A nanobody against a SnoaL-like domain-containing protein

An aspartate on one strand of this SnoaL-like domain-containing protein gathers a cluster of hydrogen bonds from the starting nanobody's CDR3 loop. Beside it sits a glutamate, and around this acidic pair lies a largely aromatic and aliphatic surface. Every structure and outcome here reflects a computed prediction of the interface, not a laboratory measurement.

Target sequence: MAIALPKPIADYFAADAAKDADGVARCFSDEAIVRDEGHAYSGRDAIRQWKTASSQKYSYTVEPVAIAMEGDRTVVTGHVAGDFPGSPVDLRYGFTLDGGKIAGLEIVA

Starting nanobody: QLQLVESGGGLVQAGGSMRLSCAASRNIFNDAVGWHRQAPGKQRELVAKIVVDDGDEADSVKGRFTISRDNTKNTVYLQMNSLKVEDTAVYYCAAVNPSMSNLYWGQGTQVTVSS

A model of the two together, with the target as the first chain:
Amino acid sequence: MAIALPKPIADYFAADAAKDADGVARCFSDEAIVRDEGHAYSGRDAIRQWKTASSQKYSYTVEPVAIAMEGDRTVVTGHVAGDFPGSPVDLRYGFTLDGGKIAGLEIVA
Amino acid sequence: QLQLVESGGGLVQAGGSMRLSCAASRNIFNDAVGWHRQAPGKQRELVAKIVVDDGDEADSVKGRFTISRDNTKNTVYLQMNSLKVEDTAVYYCAAVNPSMSNLYWGQGTQVTVSS
Repeated sequence: MAIALPKPIADYFAADAAKDADGVARCFSDEAIVRDEGHAYSGRDAIRQWKTASSQKYSYTVEPVAIAMEGDRTVVTGHVAGDFPGSPVDLRYGFTLDGGKIAGLEIVA
Repeated sequence: QLQLVESGGGLVQAGGSMRLSCAASRNIFNDAVGWHRQAPGKQRELVAKIVVDDGDEADSVKGRFTISRDNTKNTVYLQMNSLKVEDTAVYYCAAVNPSMSNLYWGQGTQVTVSS
């Protein structure tokens, strides 16, 4: 049974699965921040470019398998499998939601 | 950016033990880290993987090889016991960050198991 996700998070994973960087960016608010490897990508244009760059490097799938609240974050555990070293792996997607949009994202194990 | 440097390879007698090290230029606790090996004329294969403290070894080496880490040194290890001639290969450390935006490989270290 597929787990229920808040709509902007469900849209994020659907757009990511389709390799739709514009779709991914539209899930975020105008001033949203993605944090990756100590760098902050602020705003939809930077987030689109961040997703475009990563989607060109790998073939992978993400199956959301759990969701929990950790403080102000909505944390989705995704089962990630693909053509990368260490596959498969469970990753924790830490979303901050605001007004039906994603205001922040950081992905950790 | 991340640099990975393997060390610890060399010549060892069958039945012996050897520990490989993968030294990282930054903390790789959240990266998906794998040890791979490539024997002459064969495809590169995953031998062991670790993320956080969740290590797992391929079936072909389970019970003989153990992956582990020392986060104070940003280092991942492969302990290889009961070595067989079939384990002869170049061993590579690899890491991918959690967002899947970057893939890193080390230069490799040769392990030769003599009978």

Numbering runs sequentially along each chain and follows no antibody scheme. The target's acidic pair is Asp36 and Glu37. All mutations are in the binder, and each trial starts from the best design so far, which changes only when mutations are kept.

The first trial changes Pro98 to Leu in CDR3, where the proline rests against the target's Ile107 and Val108. Under this mutation, predicted affinity goes down sharply. No reliable binding pose emerges. Proline restricts the backbone, so it may shape the loop as well as supply a hydrophobic contact.

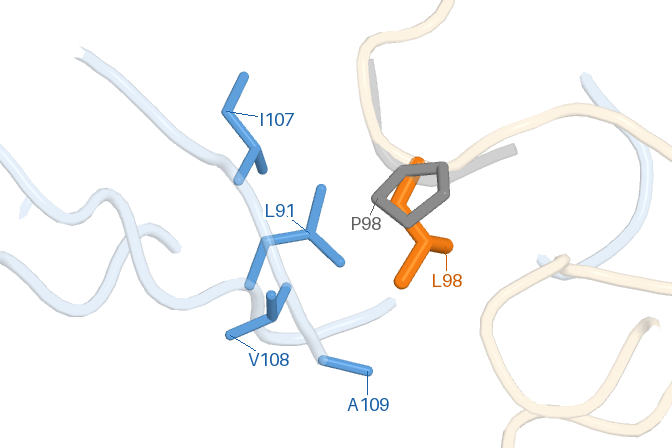
Pro98 to Leu, with the old side chain gray, the new one orange, and target residues including Ile107 and Val108 blue. These views use one predicted model apiece and draw its polar contacts as dashes; some don't hold up in repeat predictions, and the text doesn't count them.

The second trial combines Ser99 to Gly, Ser101 to Thr and Asn102 to Ser in CDR3. Both serines hydrogen-bond to the target's Asp36, and the asparagine to its Glu37, Lys57 and Tyr58. Together, these changes greatly decrease the binder's predicted affinity. The complex is too uncertain to read. A thinner polar network is a plausible cause, but no single mutation can be blamed.

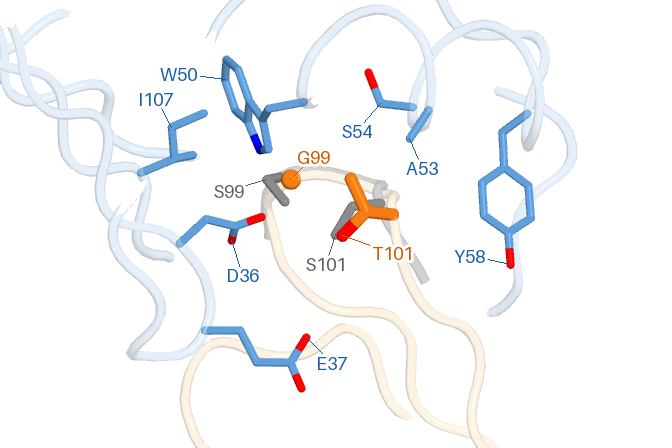
Ser101 to Thr and Ser99 to Gly near the target's Asp36, Trp50 and Ser54.

Next come Val52 to Phe in CDR2, with Asn97 to Tyr and Pro98 to Arg in CDR3. On the target, the valine touches Ala109, the asparagine hydrogen-bonds to Asp36, and the proline meets Ile107 and Val108. The computed consequence is that binding worsens greatly. The nanobody finds no dependable placement, perhaps because these larger side chains crowd the site.

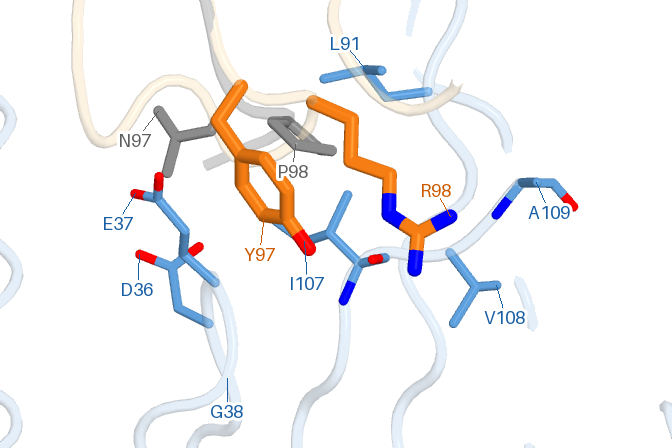
Pro98 to Arg and Asn97 to Tyr near the target's Asp36, Glu37 and Ile107.

The fourth trial makes Met100 to Leu, Ser101 to Thr and Leu103 to Ser in CDR3. The methionine lies among the target's Tyr58, Tyr60 and Phe84, the serine bonds to its Asp36 and Lys57, and the leucine contacts its Tyr58 and Pro85. Predicted binding improves over the starting design, and all three mutations are kept. Leu100 retains the target's Tyr60 and Phe84, Thr101 holds Asp36 while touching Ser54, and Ser103 hydrogen-bonds to Tyr58 while staying against Pro85. The binder's Asn102 loses its backbone bond to Tyr58. Threonine may help by adding a methyl without surrendering the hydroxyl, though its share is not isolated.

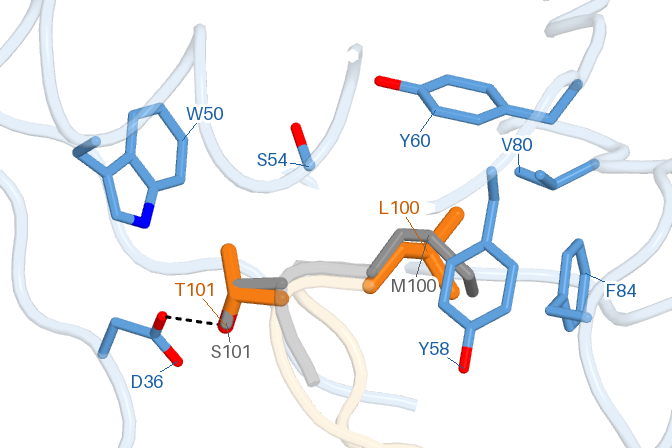
Met100 to Leu and Ser101 to Thr among the target's Asp36, Ser54, Tyr60 and Phe84.

The fifth trial pairs Arg26 to Ser and Asn30 to Ser in CDR1 with Ser99 to Leu. The arginine forms a salt bridge with the target's Glu37, the asparagine grazes its Val108 and Ala109, and the serine bonds to its Asp36 beside Trp50. With these mutations, the modelled interaction is severely undermined. No trustworthy pose remains, possibly because both target acids lose a partner at once.

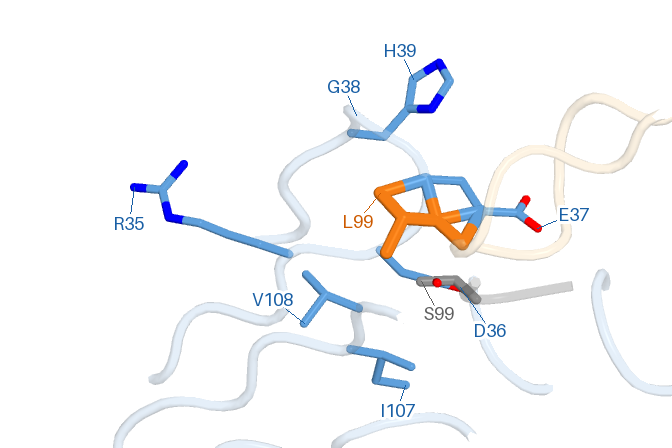
Ser99 to Leu near the target's Arg35, Asp36 and Ile107.

Val96 to Ala, Pro98 to Asn and Thr101 to Gln follow, all in CDR3. The valine sits against the target's Phe84 and Pro85, the proline against Ile107 and Val108, and the threonine against Asp36 and Ser54. Under these mutations, binding is predicted to be far worse. New contacts cannot be assigned, and either lost hydrophobic packing or an altered loop shape could contribute.

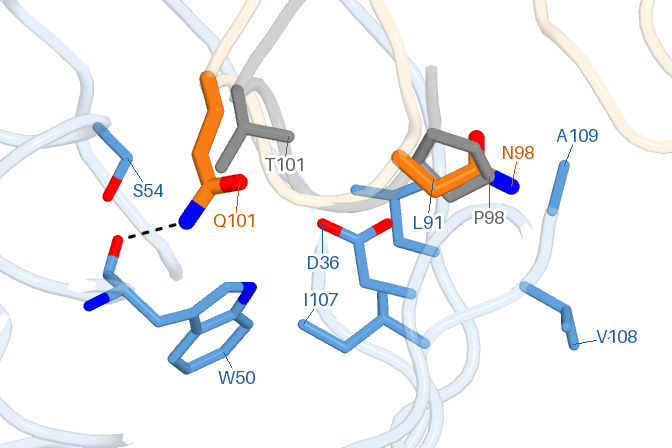
Thr101 to Gln and Pro98 to Asn near the target's Asp36, Ser54 and Ile107.

The seventh trial makes Ala94 to Trp, Pro98 to Met and Thr101 to Met. The alanine, at the base of CDR3, only brushes the target's Pro85, while the proline covers Ile107 and Val108 and the threonine bonds to Asp36. Expected affinity goes down steeply, and the binding geometry is unresolved. Extra hydrophobic bulk apparently fails to replace what the smaller residues provide.

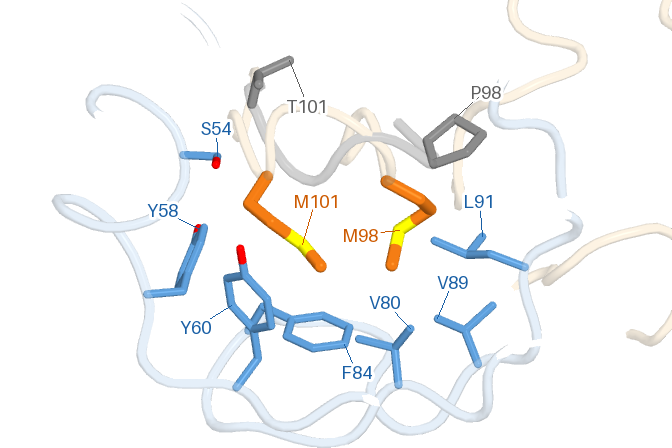
Thr101 to Met and Pro98 to Met with the target's Tyr58, Tyr60 and Phe84.

Ser99 to Gly is then tried alone, removing a side chain that hydrogen-bonds to the target's Asp36 and touches Trp50. This change greatly decreases the binder's predicted affinity. With no settled pose, the cause is an inference: glycine both removes the hydroxyl and loosens the backbone.

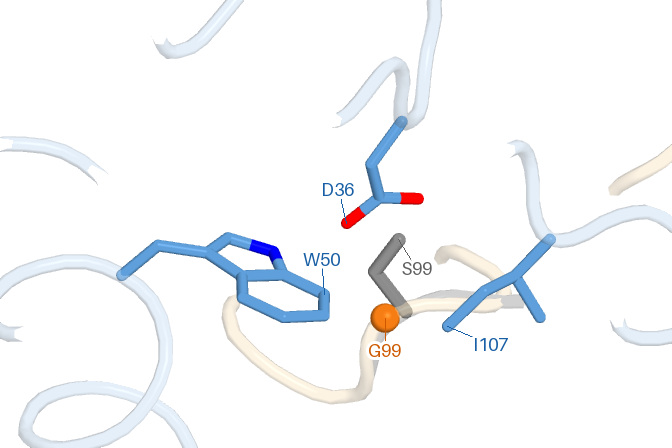
Ser99 to Gly beside the target's Asp36, Trp50 and Ile107.

The ninth trial changes Thr101 to Gly, at the position that bonds to the target's Asp36 and leans on Ser54. The consequence is much weaker predicted binding. The nanobody cannot be placed with confidence, which suggests that threonine's hydroxyl, its packing or its restraint on the loop matters.

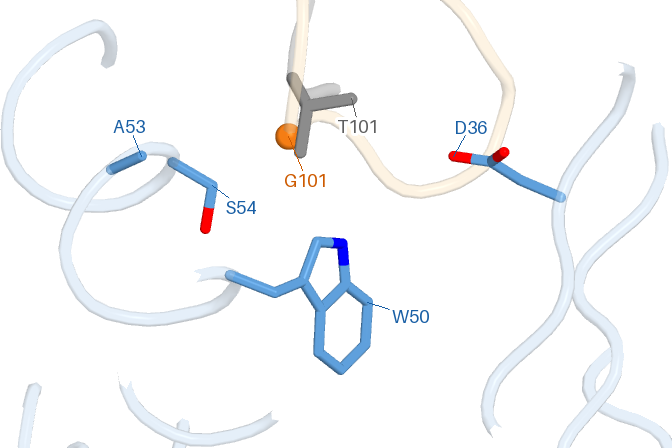
Thr101 to Gly beside the target's Asp36, Trp50 and Ser54.

Pro98 to Leu returns, now in the loop from the fourth trial, where the proline still meets the target's Ile107 and Val108. Computed binding deteriorates against the best design so far. Again no clear pose forms, so hydrophobic character alone seems a poor substitute for the ring.

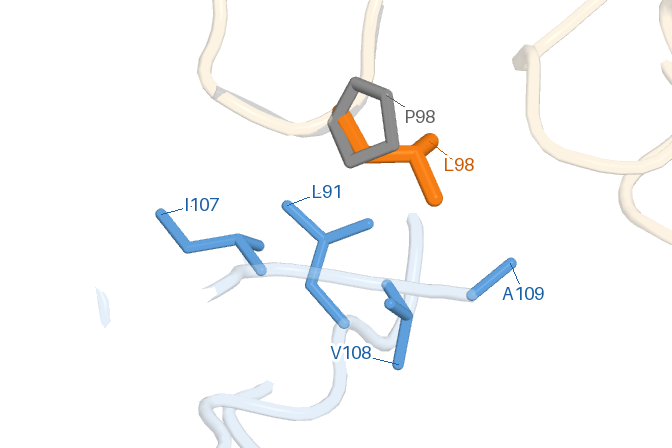
Pro98 to Leu near the target's Leu91, Ile107 and Val108.

The eleventh trial, Thr101 to Val, preserves the branched shape next to the target's Ser54 but puts a methyl in place of the hydroxyl that serves Asp36. Due to this mutation, the predicted interaction is badly undermined. Although the new contacts are unknown, the close match in size points to the hydroxyl as the important feature. A carboxylate is costly to cover without offering it a hydrogen bond.

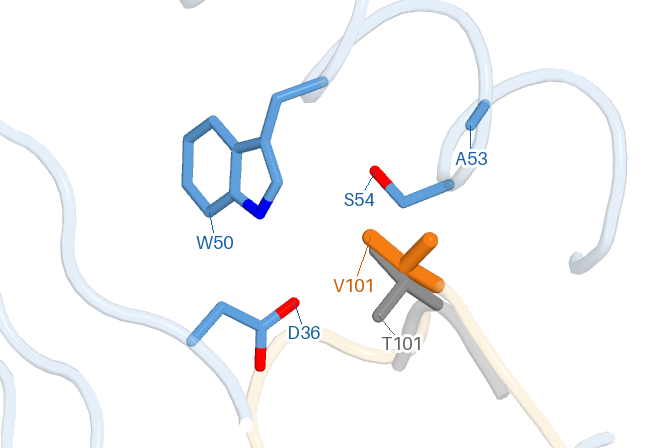
Thr101 to Val beside the target's Asp36, Ala53 and Ser54.

Next, Leu100 to Asp replaces the side chain nestled against the target's Tyr60 and Phe84. Under this mutation, modelled binding is far worse. No credible arrangement is found. A negative charge probably suits neither the aromatic surroundings nor a site that already carries an acidic pair.

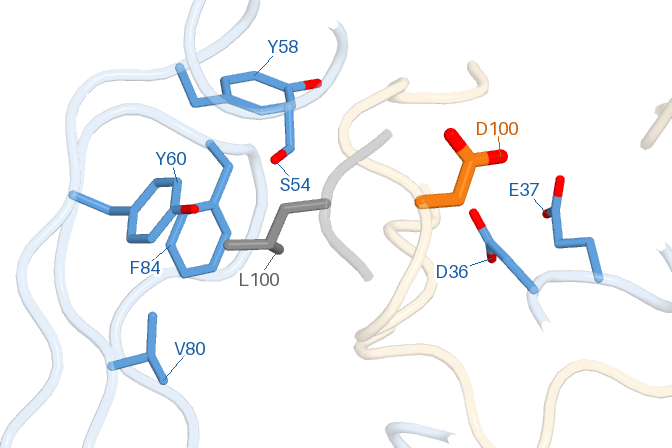
Leu100 to Asp, laid onto the earlier design's pose, with the target's Asp36, Tyr60 and Phe84.

The thirteenth trial changes Lys49 to Tyr in CDR2. The lysine lies along the target's Gly86 and hydrogen-bonds to the backbone of Ser87 and Pro88. Predicted affinity goes down. Tyrosine keeps the Gly86 contact but loses those bonds, and packing gains elsewhere do not compensate. Lysine's flexible amine likely reaches the backbone carbonyls more easily than a rigid phenol can.

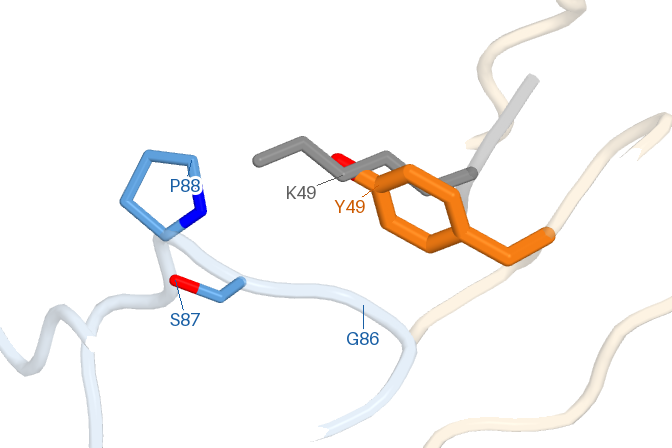
Lys49 to Tyr against the target's Gly86, Ser87 and Pro88.

Asn30 to His, Pro98 to Arg and Ser99 to Ala come together next. On the target, the asparagine skims Val108 and Ala109, the proline contacts Ile107 and Val108, and the serine bonds to Asp36. These changes strongly decrease the binder's expected affinity and leave its position uncertain. Losing both the ring and the hydroxyl could explain this, while the histidine's effect cannot be separated.

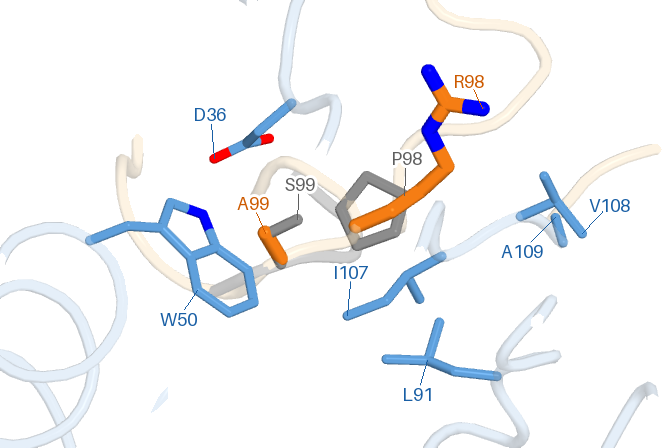
Ser99 to Ala and Pro98 to Arg near the target's Asp36, Trp50 and Ile107.

The fifteenth trial changes Ala32 to Leu in CDR1, where the alanine scarcely reaches the target's Pro85 and Val89. The computed consequence is that binding improves greatly, and the mutation is kept. Leu32 presses against the target's Phe84 and Val89. The binder's Leu100 gains contact with the target's Leu91, while its Val96 gives up Phe84. The longer side chain appears to fill a hydrophobic gap that alanine leaves open.

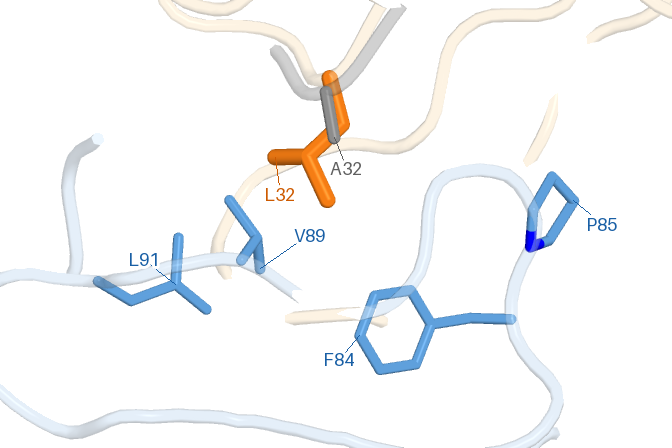
Ala32 to Leu among the target's Phe84, Pro85, Val89 and Leu91.

With Leu32 in place, the next trial makes Pro98 to Leu, Ser99 to Gly and Asn102 to Lys. The proline rests on the target's Ile107 and Val108, the serine bonds to Asp36, and the asparagine to Glu37. Predicted binding deteriorates relative to the best design so far. Leu98 extends to the target's Leu91 and Ala109, Gly99 bonds to Asp36 through its backbone, and Lys102 forms a salt bridge with Glu37. However, the binder's Thr101 loses its bond to Asp36, and its Val51 and Leu100 leave the target's Val89 and Leu91, respectively. These losses may outweigh the new contacts.

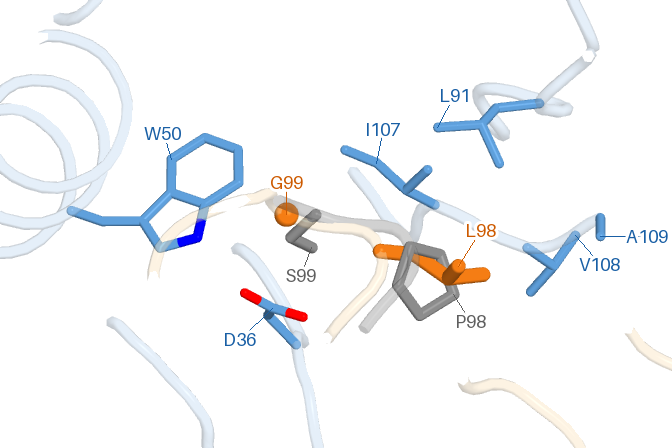
Pro98 to Leu and Ser99 to Gly near the target's Asp36, Leu91 and Ile107.

The seventeenth trial tests Ser99 to Gly alone in this background, again removing a hydroxyl from beside the target's Asp36. Due to this mutation, the modelled interaction is weakened. Gly99 makes a backbone bond to Asp36, but the binder's Thr101 again loses its own bond there, and Leu100 parts from the target's Leu91. Glycine alone reproduces those losses, suggesting that Ser99 helps position its neighbours.

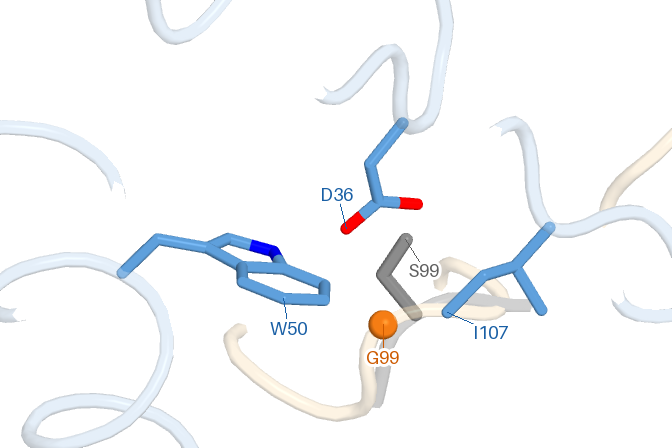
Ser99 to Gly with the target's Asp36, Trp50 and Ile107.

Ser99 to Met, Leu100 to Ile and Thr101 to Ile follow. The serine and threonine bond to the target's Asp36, and the leucine contacts Tyr60, Phe84 and Leu91. Under these mutations, binding is predicted to be worse. Met99 spreads across target residues including Val34, Tyr41 and Trp50, Ile100 stays among the aromatics, and Ile101 meets His39, Tyr41 and Trp50. Yet both hydroxyls are gone, as is the salt bridge from the binder's Arg26 to Glu37. Broader packing and new backbone bonds seem not to repay those losses.

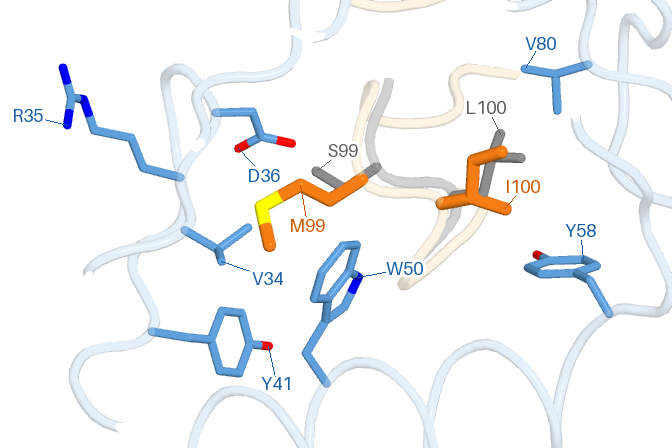
Ser99 to Met and Leu100 to Ile near the target's Asp36, Tyr41, Trp50 and Tyr58.

The nineteenth trial changes Arg26 to Leu, replacing the CDR1 side chain that pairs with the target's Glu37. Predicted affinity goes down sharply. Leu26 finds no lasting contact, and the binder's Leu100 slips from the target's Leu91. The positive charge may be especially useful because the binder's own Asp31 lies close to Glu37, where like charges would repel.

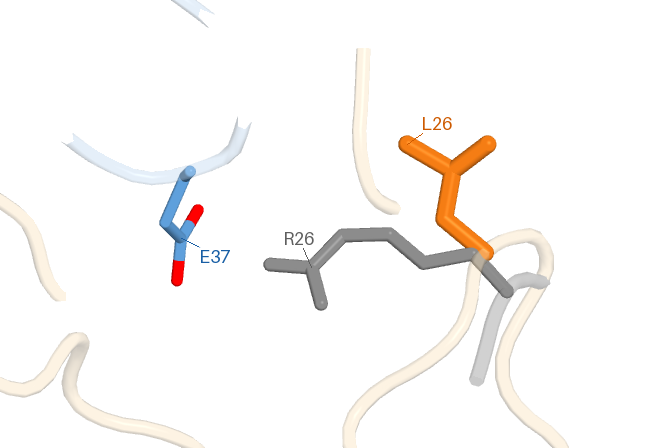
Arg26 to Leu beside the target's Glu37.

The best design overall comes from the fifteenth trial and carries Ala32 to Leu, Met100 to Leu, Ser101 to Thr and Leu103 to Ser. It is predicted to bind far better than the starting nanobody, with a confidently modelled interface.

Final nanobody: QLQLVESGGGLVQAGGSMRLSCAASRNIFNDLVGWHRQAPGKQRELVAKIVVDDGDEADSVKGRFTISRDNTKNTVYLQMNSLKVEDTAVYYCAAVNPSLTNSYWGQGTQVTVSS

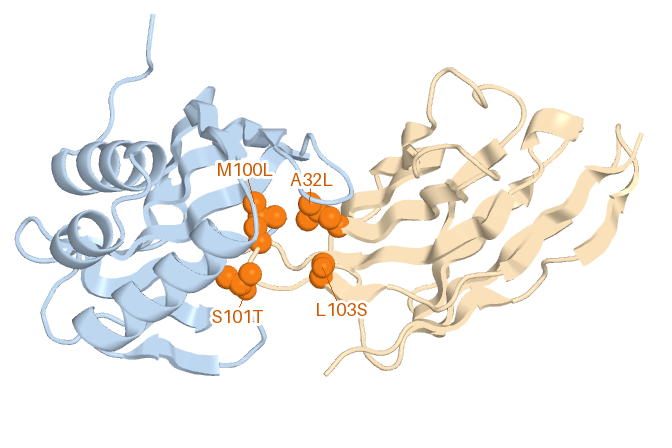
The final complex, with the target pale blue, the binder pale orange, and side chains that differ from the start as orange spheres.

The predictions favor a binder that meets the target's Asp36 with small hydrogen-bond donors. Ser99 and Thr101 have the clearest support, since single mutations removing either hydroxyl weaken predicted binding. Asn97 joins them but is never tested alone. At the target's Glu37, the predictions favor the positive charge of Arg26, accompanied by hydrogen bonds from the binder's Asn102 and Tyr104.

Around the acids, they favor well-fitted hydrophobic side chains: the binder's Pro98 against the target's Ile107 and Val108, Leu100 against Tyr60, Phe84 and Leu91, and Leu32 against Phe84 and Val89. Leu32 is the only gain traced to a single mutation. The target's Pro85 is covered by the binder's His36, Val96 and Trp105, and the backbone just beyond it is better served by lysine than by tyrosine at binder position 49. The changes to avoid are replacing Pro98, putting glycine or hydrophobic residues at 99 or 101, placing an acid at 100, and removing the charge at 26. Added bulk is favored where it fills a loosely packed hydrophobic spot and leaves the partners of the acidic pair in place.